The target is a DUF4258 domain-containing protein from Cystobacterineae.

Target sequence: MDVFFDVGPFRLTRHAKQRAVERGISLEVVRIVIRHGMPLRDERGDRYSVQGVRRPCCIPPGLWNKALGVVVPVDRYGDIPTLIRESGPKAGAGRG

Starting minibinder: SLAFEAARMNPFEVYESILEEVKKNVSEEVLEEVMKRMRKDAKEFLPKLKEVEFEEEDEKIGEKLFSLIVSEFKSKIERIVAEVEAEHQ

Computed backbone of the complex, before any changes:
């Protein structure tokens, strides 16, 4: 049985789905981060995040706030291998 | 502006629109492989579309660049479909 989920052009892996459950990240939030976020290149591939992105008027603020704390990495195959919840200080974490 | 009417010009929605056309025109036998290859190509083209949305200030230039990138992606999809169909015969 296929345990992958399509998120637009990308595919959520079984591990990422398990991480979503463990970390309380809904698939709706993952779709928001991919759909509205900017990919940032790092050593492992692209990381999608909505940090610094203006909230679209069609997305409720509560839902948007949930998306602000989520990073969605996409590897070179178009797979989402995990999901990351950032809970640290945004000013320090974003700058590295 | 027509600045890529967020809902209609969102790169994510462009991809989904193209996928729906592929689903209508490609047999089930080859669809899974076509979608797999489409996903790999979309990984490269979607960031390019987002860059035009975020970075191009001239509305008319932005619309042209967006259209060219979408056209290029559609051309690659057509080639993928032809390749997979040929391999299936």
């Amino acid at each position: 049985m296929d345990v992958f989920f399509d998120v637009g052009p990308f595919r959520l892996t079984r591990h990422a789905k398990q991480r979503a459950v463990e970390r309380g990240i809904s698939l709706e939030v993952v779709r928001i981060v991919i759909r509205h976020g900017m990919p940032l290149r790092d050593e492992r591939g692209d990381r999608y995040s909505v940090q610094g992105v203006r909230r679209p008027c069609c997305i409720p603020p509560g839902l948007w706030n949930k998306a602000l704390g989520v990073v969605v990495p996409v590897d070179r195959y178009g797979d989402i291998p995990t999901l990351i919840r950032e809970s640290g200080p945004k000013a320090g974490a974003g700058r590295g | 502006s027509l600045a890529f009417e967020a809902a209609r010009m969102n790169p994510f929605e462009v991809y989904e629109s193209i996928l729906e056309e592929v689903k209508k025109n490609v047999s089930e036998e080859v669809l899974e492989e076509v979608m797999k290859r489409m996903r790999k190509d979309a990984k490269e083209f979607l960031p390019k579309l987002k860059e035009v949305e975020f970075e191009e200030e001239d509305e008319k230039i932005g619309e042209k660049l967006f259209s060219l990138i979408v056209s290029e992606f559609k051309s690659k999809i057509e080639r993928i479909v032809a390749e997979v169909e040929a391999e299936h015969q």

All structures and outcomes here are computed predictions, unverified by measurement.

## Variant 1: F12W+R39Q

Given F12W+R39Q, the binder is predicted to bind worse. Its F12, on helix 2, lies against target V7, G8, R31, I34 and R35, while its R39, on helix 3, meets target P9 and R11. Glutamine removes a positive charge near R11, but the variant has no reliable placement, and neither replacement can be singled out.

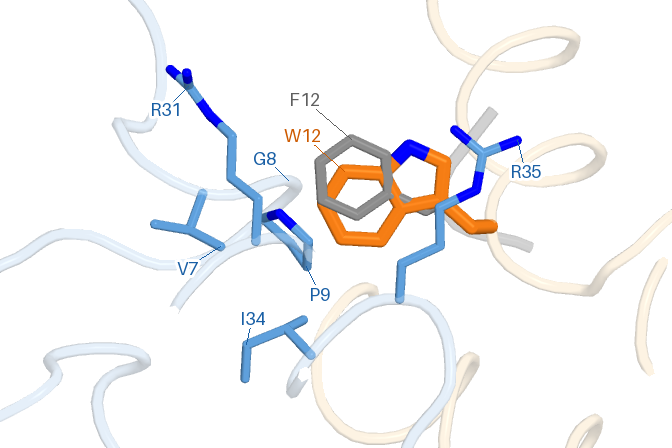
F12W near target V7, R31 and R35, with the old side chain gray, the new one orange and target residues blue. Throughout, dashed lines are the polar contacts of just the one model drawn; a bond that most other predictions lack is treated as absent in the text.

## Variant 2: K50A

K50A is predicted to reduce affinity. The lysine, on helix 3, hydrogen-bonds to the backbone of target I34, R35 and G37 and rests against Y48. Its amino group probably caps the carbonyls at the end of a target helix, which alanine cannot do, and the docking becomes uncertain.

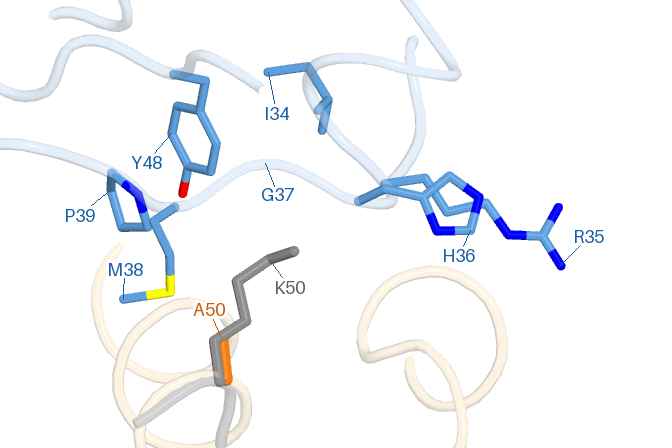
K50A, overlaid on the earlier pose, near target I34, R35 and G37.

## Variant 3: F12V+E16Q+K50L

With F12V+E16Q+K50L in place, the binder is expected to bind worse. Valine shrinks the packing surface at 12, glutamine gives up E16's salt bridge to target R31, and leucine cannot make K50's hydrogen bonds. Any of these could explain why no convincing complex emerges.

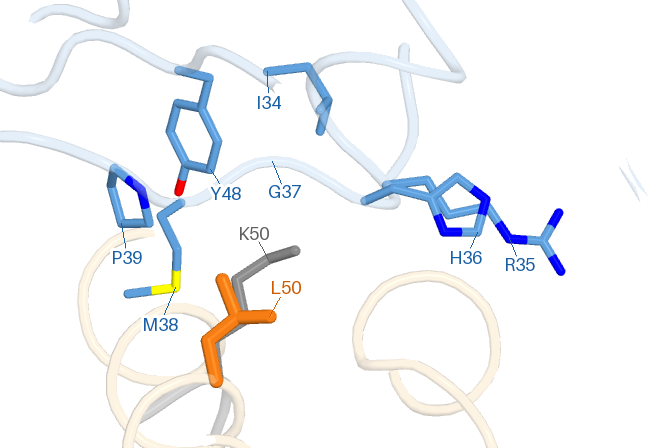
K50L, overlaid on the earlier pose, near target I34, R35 and G37.

## Variant 4: N10A

Once N10A is made, the binder is predicted to grip about as tightly as the current lead. This loop asparagine hydrogen-bonds to the backbone of target R35, whereas alanine makes no lasting contact. The bond seems dispensable, but with nothing gained, N10 stays.

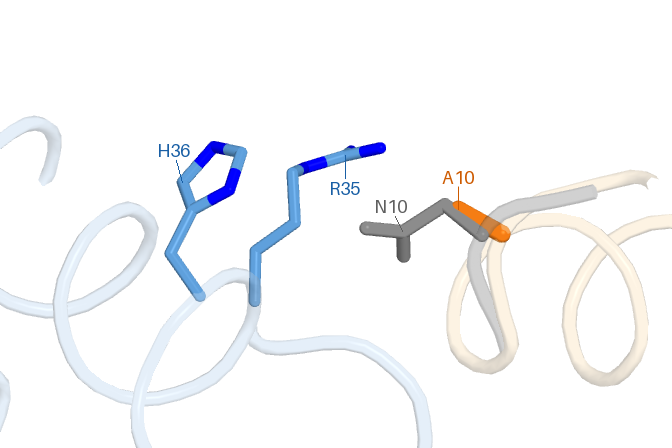
N10A beside target R35 and H36.

## Variant 5: K50Y

For K50Y, we'd expect weaker binding than the current lead's, and the model finds no dependable pose. Tyrosine can donate a hydrogen bond, but a rigid, neutral ring is presumably a poor substitute for a flexible amine among the target's backbone carbonyls.

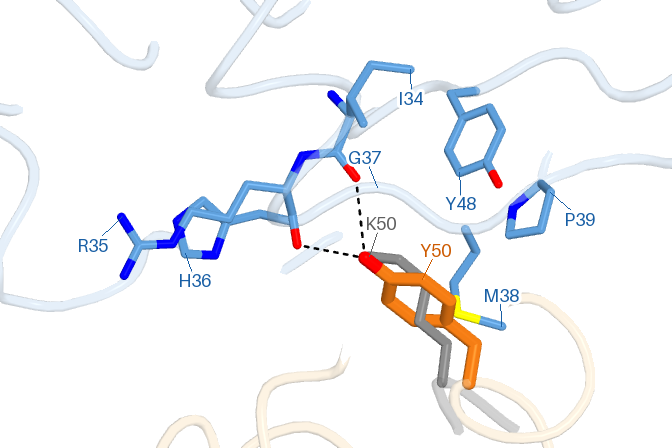
K50Y near target I34, R35, G37 and Y48.

## Variant 6: K50D

By the model's reckoning, K50D is a weaker binder than the current lead, again with uncertain docking. Aspartate is short and negative, and cannot donate to the target backbone. Alanine, tyrosine and aspartate all falling short suggests that lysine's reach and charge matter.

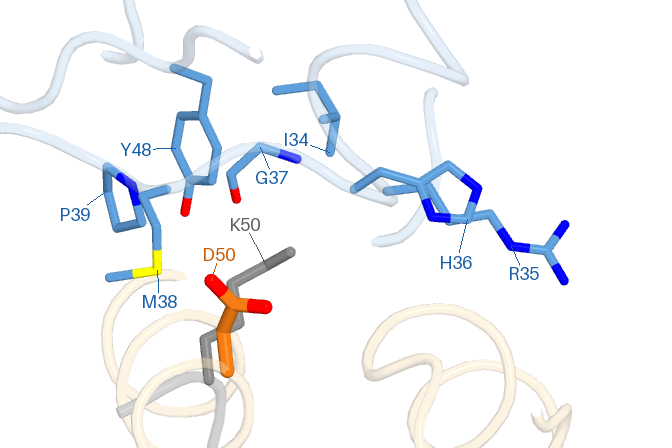
K50D, overlaid on the earlier pose, near target I34, R35 and G37.

## Variant 7: R39Y+L46F+K50E

Given R39Y+L46F+K50E, the binder is expected to bind worse. Aromatic rings replace R39 and L46, which both touch target P9, and the charge at 50 is reversed. No credible pose results. Losing the lysine could be enough, so this says little about the rings.

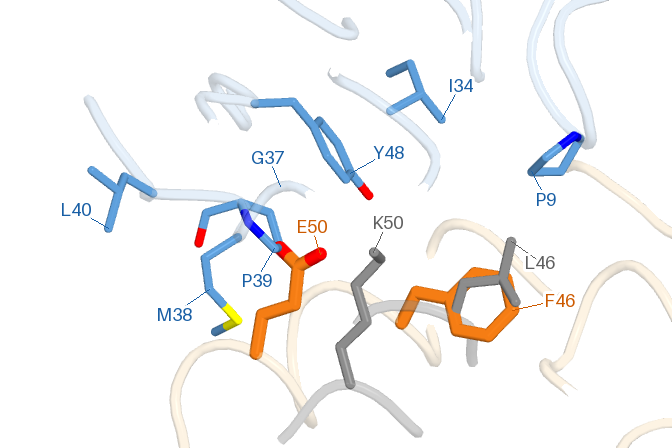
K50E and L46F, overlaid on the earlier pose, near target P9, I34 and Y48.

## Variant 8: L46D+F54P

L46D+F54P is predicted to lower affinity. Aspartate puts a charge where leucine covers target P9, while proline removes the ring against target M38 and may distort helix 3. The binder has no clear placement, and either could be responsible.

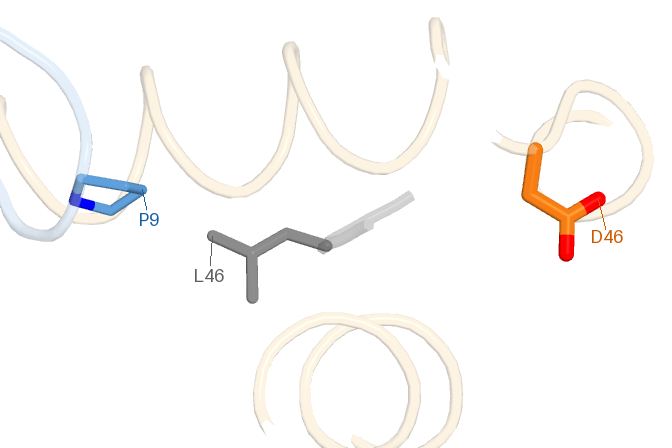
L46D, overlaid on the earlier pose, beside target P9.

## Variant 9: K43A

With K43A in place, the binder is predicted to bind far better. The lysine, on helix 3, lies against target F10, V74, D75 and R76 and forms a salt bridge with target D46. Alanine keeps only the R76 contact, but binder R39 now reaches target G78, K40 reaches Y77, and F12 reaches P9. I infer that the long side chain was keeping the helix from settling, at a cost greater than the salt bridge repaid. This becomes the current lead.

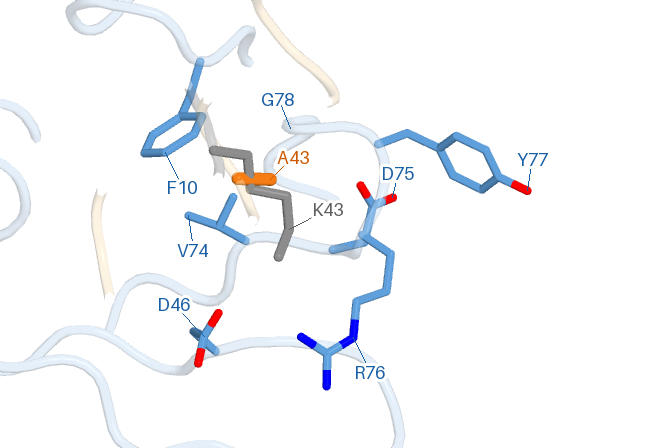
K43A among target F10, D46, V74 and R76.

## Variant 10: L46Y

Once L46Y is made, the binder is expected to grip more tightly than the current lead. Leucine touches target P9 and F10; tyrosine keeps both, extends to I34 and Y48, and hydrogen-bonds to the I34 backbone. Binder K50 gives up its own contacts with I34 and Y48, and F12 leaves P9. A ring with a polar tip apparently fills this site well enough to justify the trade, and Y46 is carried forward.

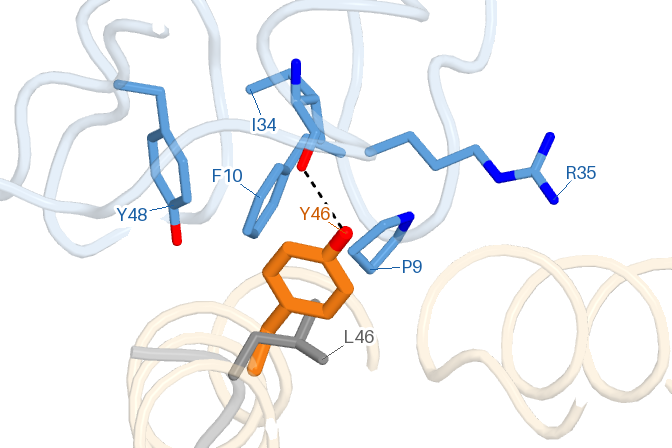
L46Y among target P9, F10, I34 and Y48.

## Variant 11: A43E

For A43E, we'd expect much weaker binding than the current lead's. Alanine sits against target R76, but glutamate yields no trustworthy pose despite that positive neighbor. It probably restores the crowding, and brings negative charge near target D46 and D75.

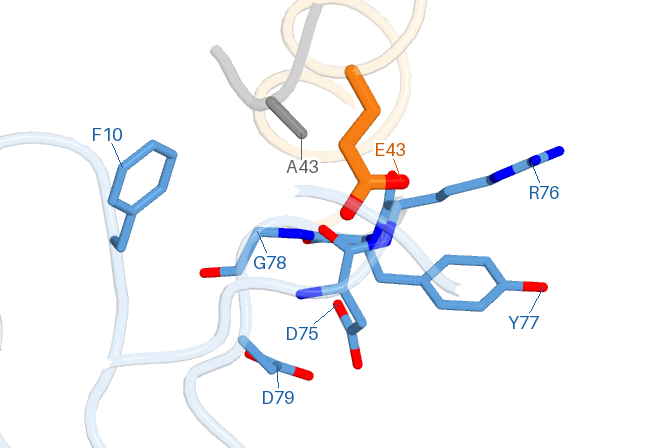
A43E, overlaid on the earlier pose, near target D75, R76 and D79.

## Variant 12: E16Y+R39E+K50M

By the model's reckoning, E16Y+R39E+K50M is a far weaker binder, with no settled pose. Tyrosine loses the salt bridge to target R31, and methionine loses the hydrogen bond to the target's R35 backbone. Binder R39 now pairs with target D79, so glutamate there could turn attraction into repulsion. The costs cannot be separated.

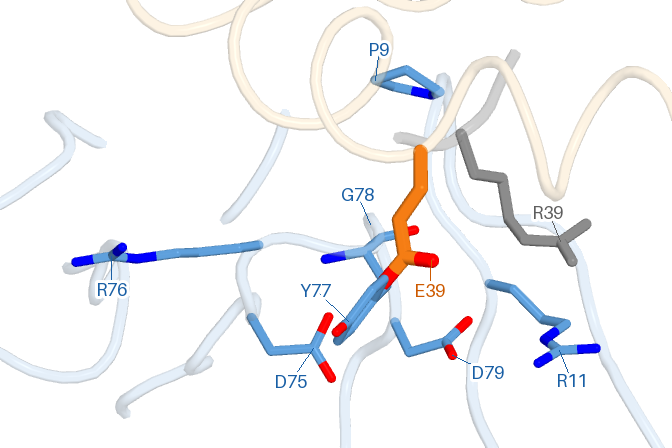
R39E, overlaid on the earlier pose, near target R11, G78 and D79.

## Variant 13: E13V

Given E13V, the binder is predicted to bind worse. Valine loses the salt bridge to target R35 and makes no steady contact in exchange. The pose shifts, and F12 leaves target V7, R31 and R35. New contacts from binder P11, F12 and L19, to target R35, P9 and F5 respectively, do not compensate. The glutamate may help hold helix 2 in register.

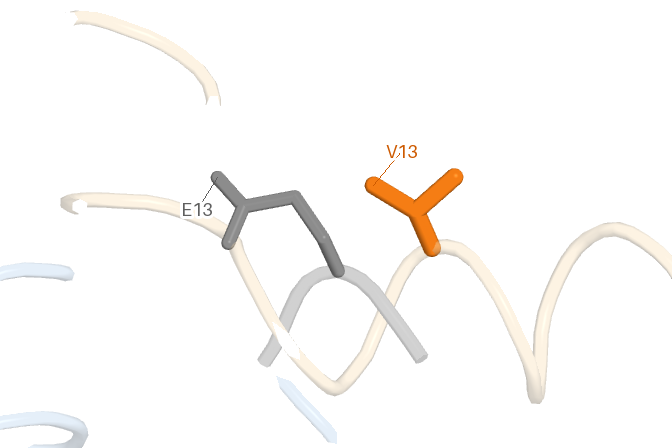
E13V, with the old binder overlaid on the new pose and no target residue close enough to draw.

## Variant 14: Y15F

Y15F is predicted to reduce affinity sharply, leaving the docking uncertain. The tyrosine, on helix 2, rests against target P9, and phenylalanine lacks only its hydroxyl. That group has no evident bond to the target, so the contacts do not explain the loss.

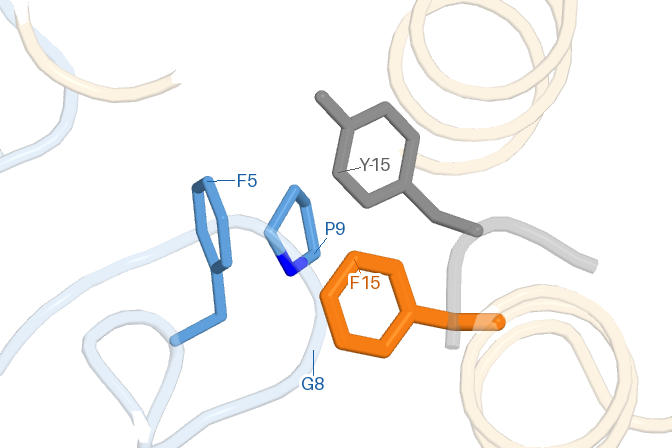
Y15F near target F5, G8 and P9.

## Variant 15: Y15K+F54Y

With Y15K+F54Y in place, the binder is expected to bind far worse. Lysine removes the ring against target P9, while tyrosine adds a hydroxyl where F54 meets target G37, M38 and V53. There is no reliable pose. Position 15 has already proved sensitive, but F54Y may contribute.

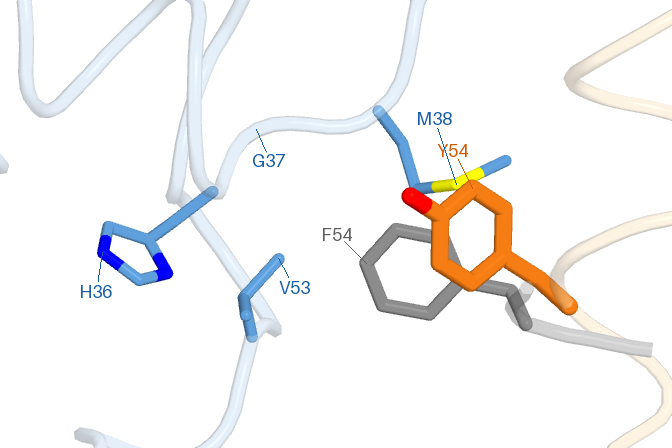
F54Y, overlaid on the earlier pose, near target G37, M38 and V53.

## Variant 16: F12W+A43S

Once F12W+A43S is made, the binder is predicted to grip more tightly than the current lead. Serine stays small, keeps the contact with target R76 and adds a hydrogen bond to its backbone. Tryptophan retains only target R35 from phenylalanine's broad patch.

Elsewhere, binder M35 gains target F4 and F5, and binder M38 gains F5, while salt bridges from binder E13, E16 and K23 to target R35, R31 and D6 disappear. Neither replacement can take sole credit, and both are carried forward. The loss in variant 1 may therefore reflect R39Q or the different background.

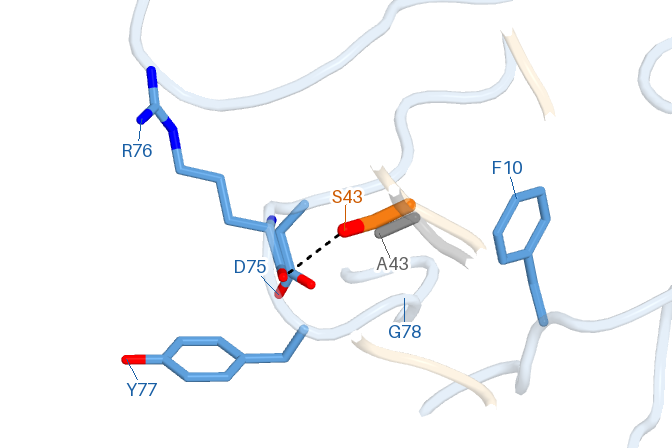
A43S near target F10, R76 and Y77.

## Variant 17: L19R

For L19R, we'd expect much weaker binding than the current lead's. This helix 2 leucine lies against target F5. Arginine probably forces a long, charged side chain into a hydrophobic contact, and the model no longer places the binder convincingly.

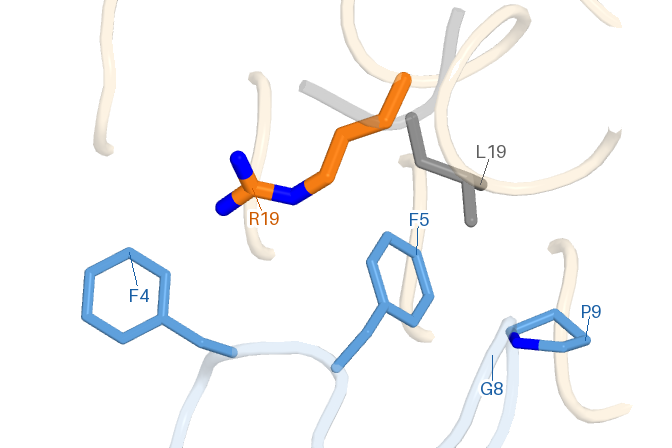
L19R, overlaid on the earlier pose, near target F4 and F5.

## Variant 18: W12D

By the model's reckoning, W12D is a far weaker binder than the current lead. Aspartate still touches target R35, and binder N10 and K50 gain hydrogen bonds, but Y46 loses its bond to the target's I34 backbone. Position 12 seems to need a broad ring more than a charge opposite to R35's.

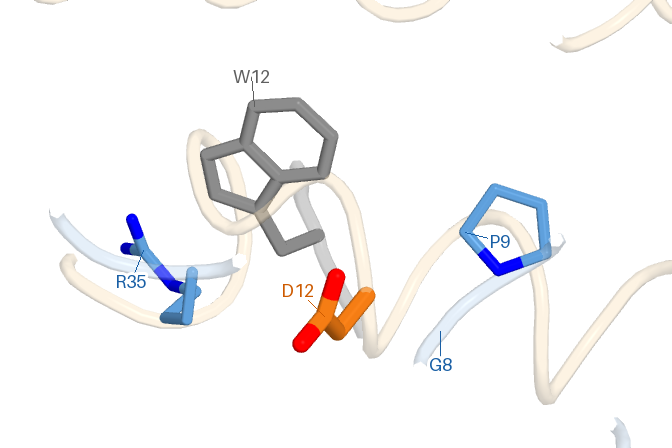
W12D near target G8, P9 and R35, with the old binder overlaid on the new pose.

## Variant 19: Y15W+P47F+E51V

Given Y15W+P47F+E51V, the binder is expected to bind better. W15 keeps target P9, adds F5 and G8, and hydrogen-bonds to the G8 backbone. F47 lies against target P39, R41 and D46, which proline only grazes. V51 just brushes target P39, where glutamate has no lasting contact.

Binder W12 also spreads onto target V7, G8 and R31, although binder M38, R39 and A42 lose contacts with target F5, R11 and P9, respectively. The new rings are plausible contributors, but no replacement is tested alone. All three are kept.

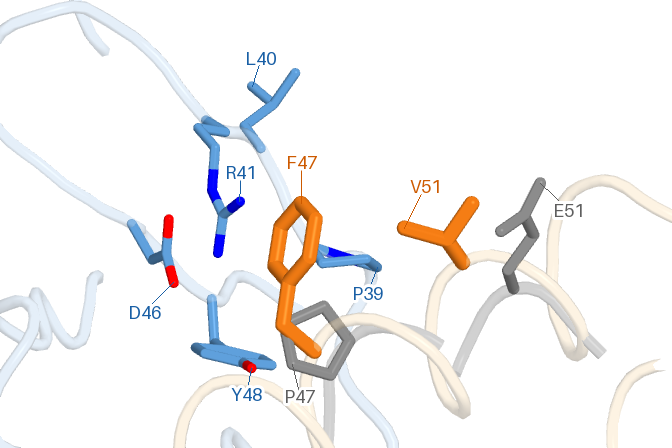
P47F and E51V near target P39, R41 and D46.

## What the target wants

The best design is variant 19, carrying F12W+Y15W+A43S+L46Y+P47F+E51V. It is predicted to bind far better than the start, with a confidently modelled interface.

Final sequence: SLAFEAARMNPWEVWESILEEVKKNVSEEVLEEVMKRMRKDASEFYFKLKVVEFEEEDEKIGEKLFSLIVSEFKSKIERIVAEVEAEHQ

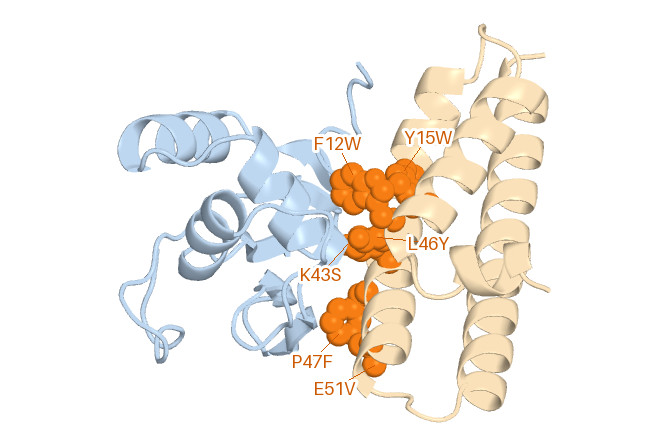
The final complex, target pale blue and binder pale orange, with side chains that differ from the start as orange spheres.

On helix 2, the predictions favor a large aromatic at 12 against target V7, G8, R31, I34 and R35, and glutamate at 13 to pair with R35. They favor tryptophan or tyrosine at 15 over target P9, and leucine at 19 against target F5.

On helix 3, they favor a small residue at 43, tyrosine at 46 to cover target P9, F10 and Y48 and bond to I34, and lysine at 50 for the target's R35 and G37 backbone. Binder R39 paired with target D79, F47 against target P39, and F54 against target M38 and V53 complete the core, though none is varied alone.

The predictions argue against long, charged side chains at 43, aspartate at 12, valine at 13, phenylalanine at 15, arginine at 19, and giving up the lysine at 50.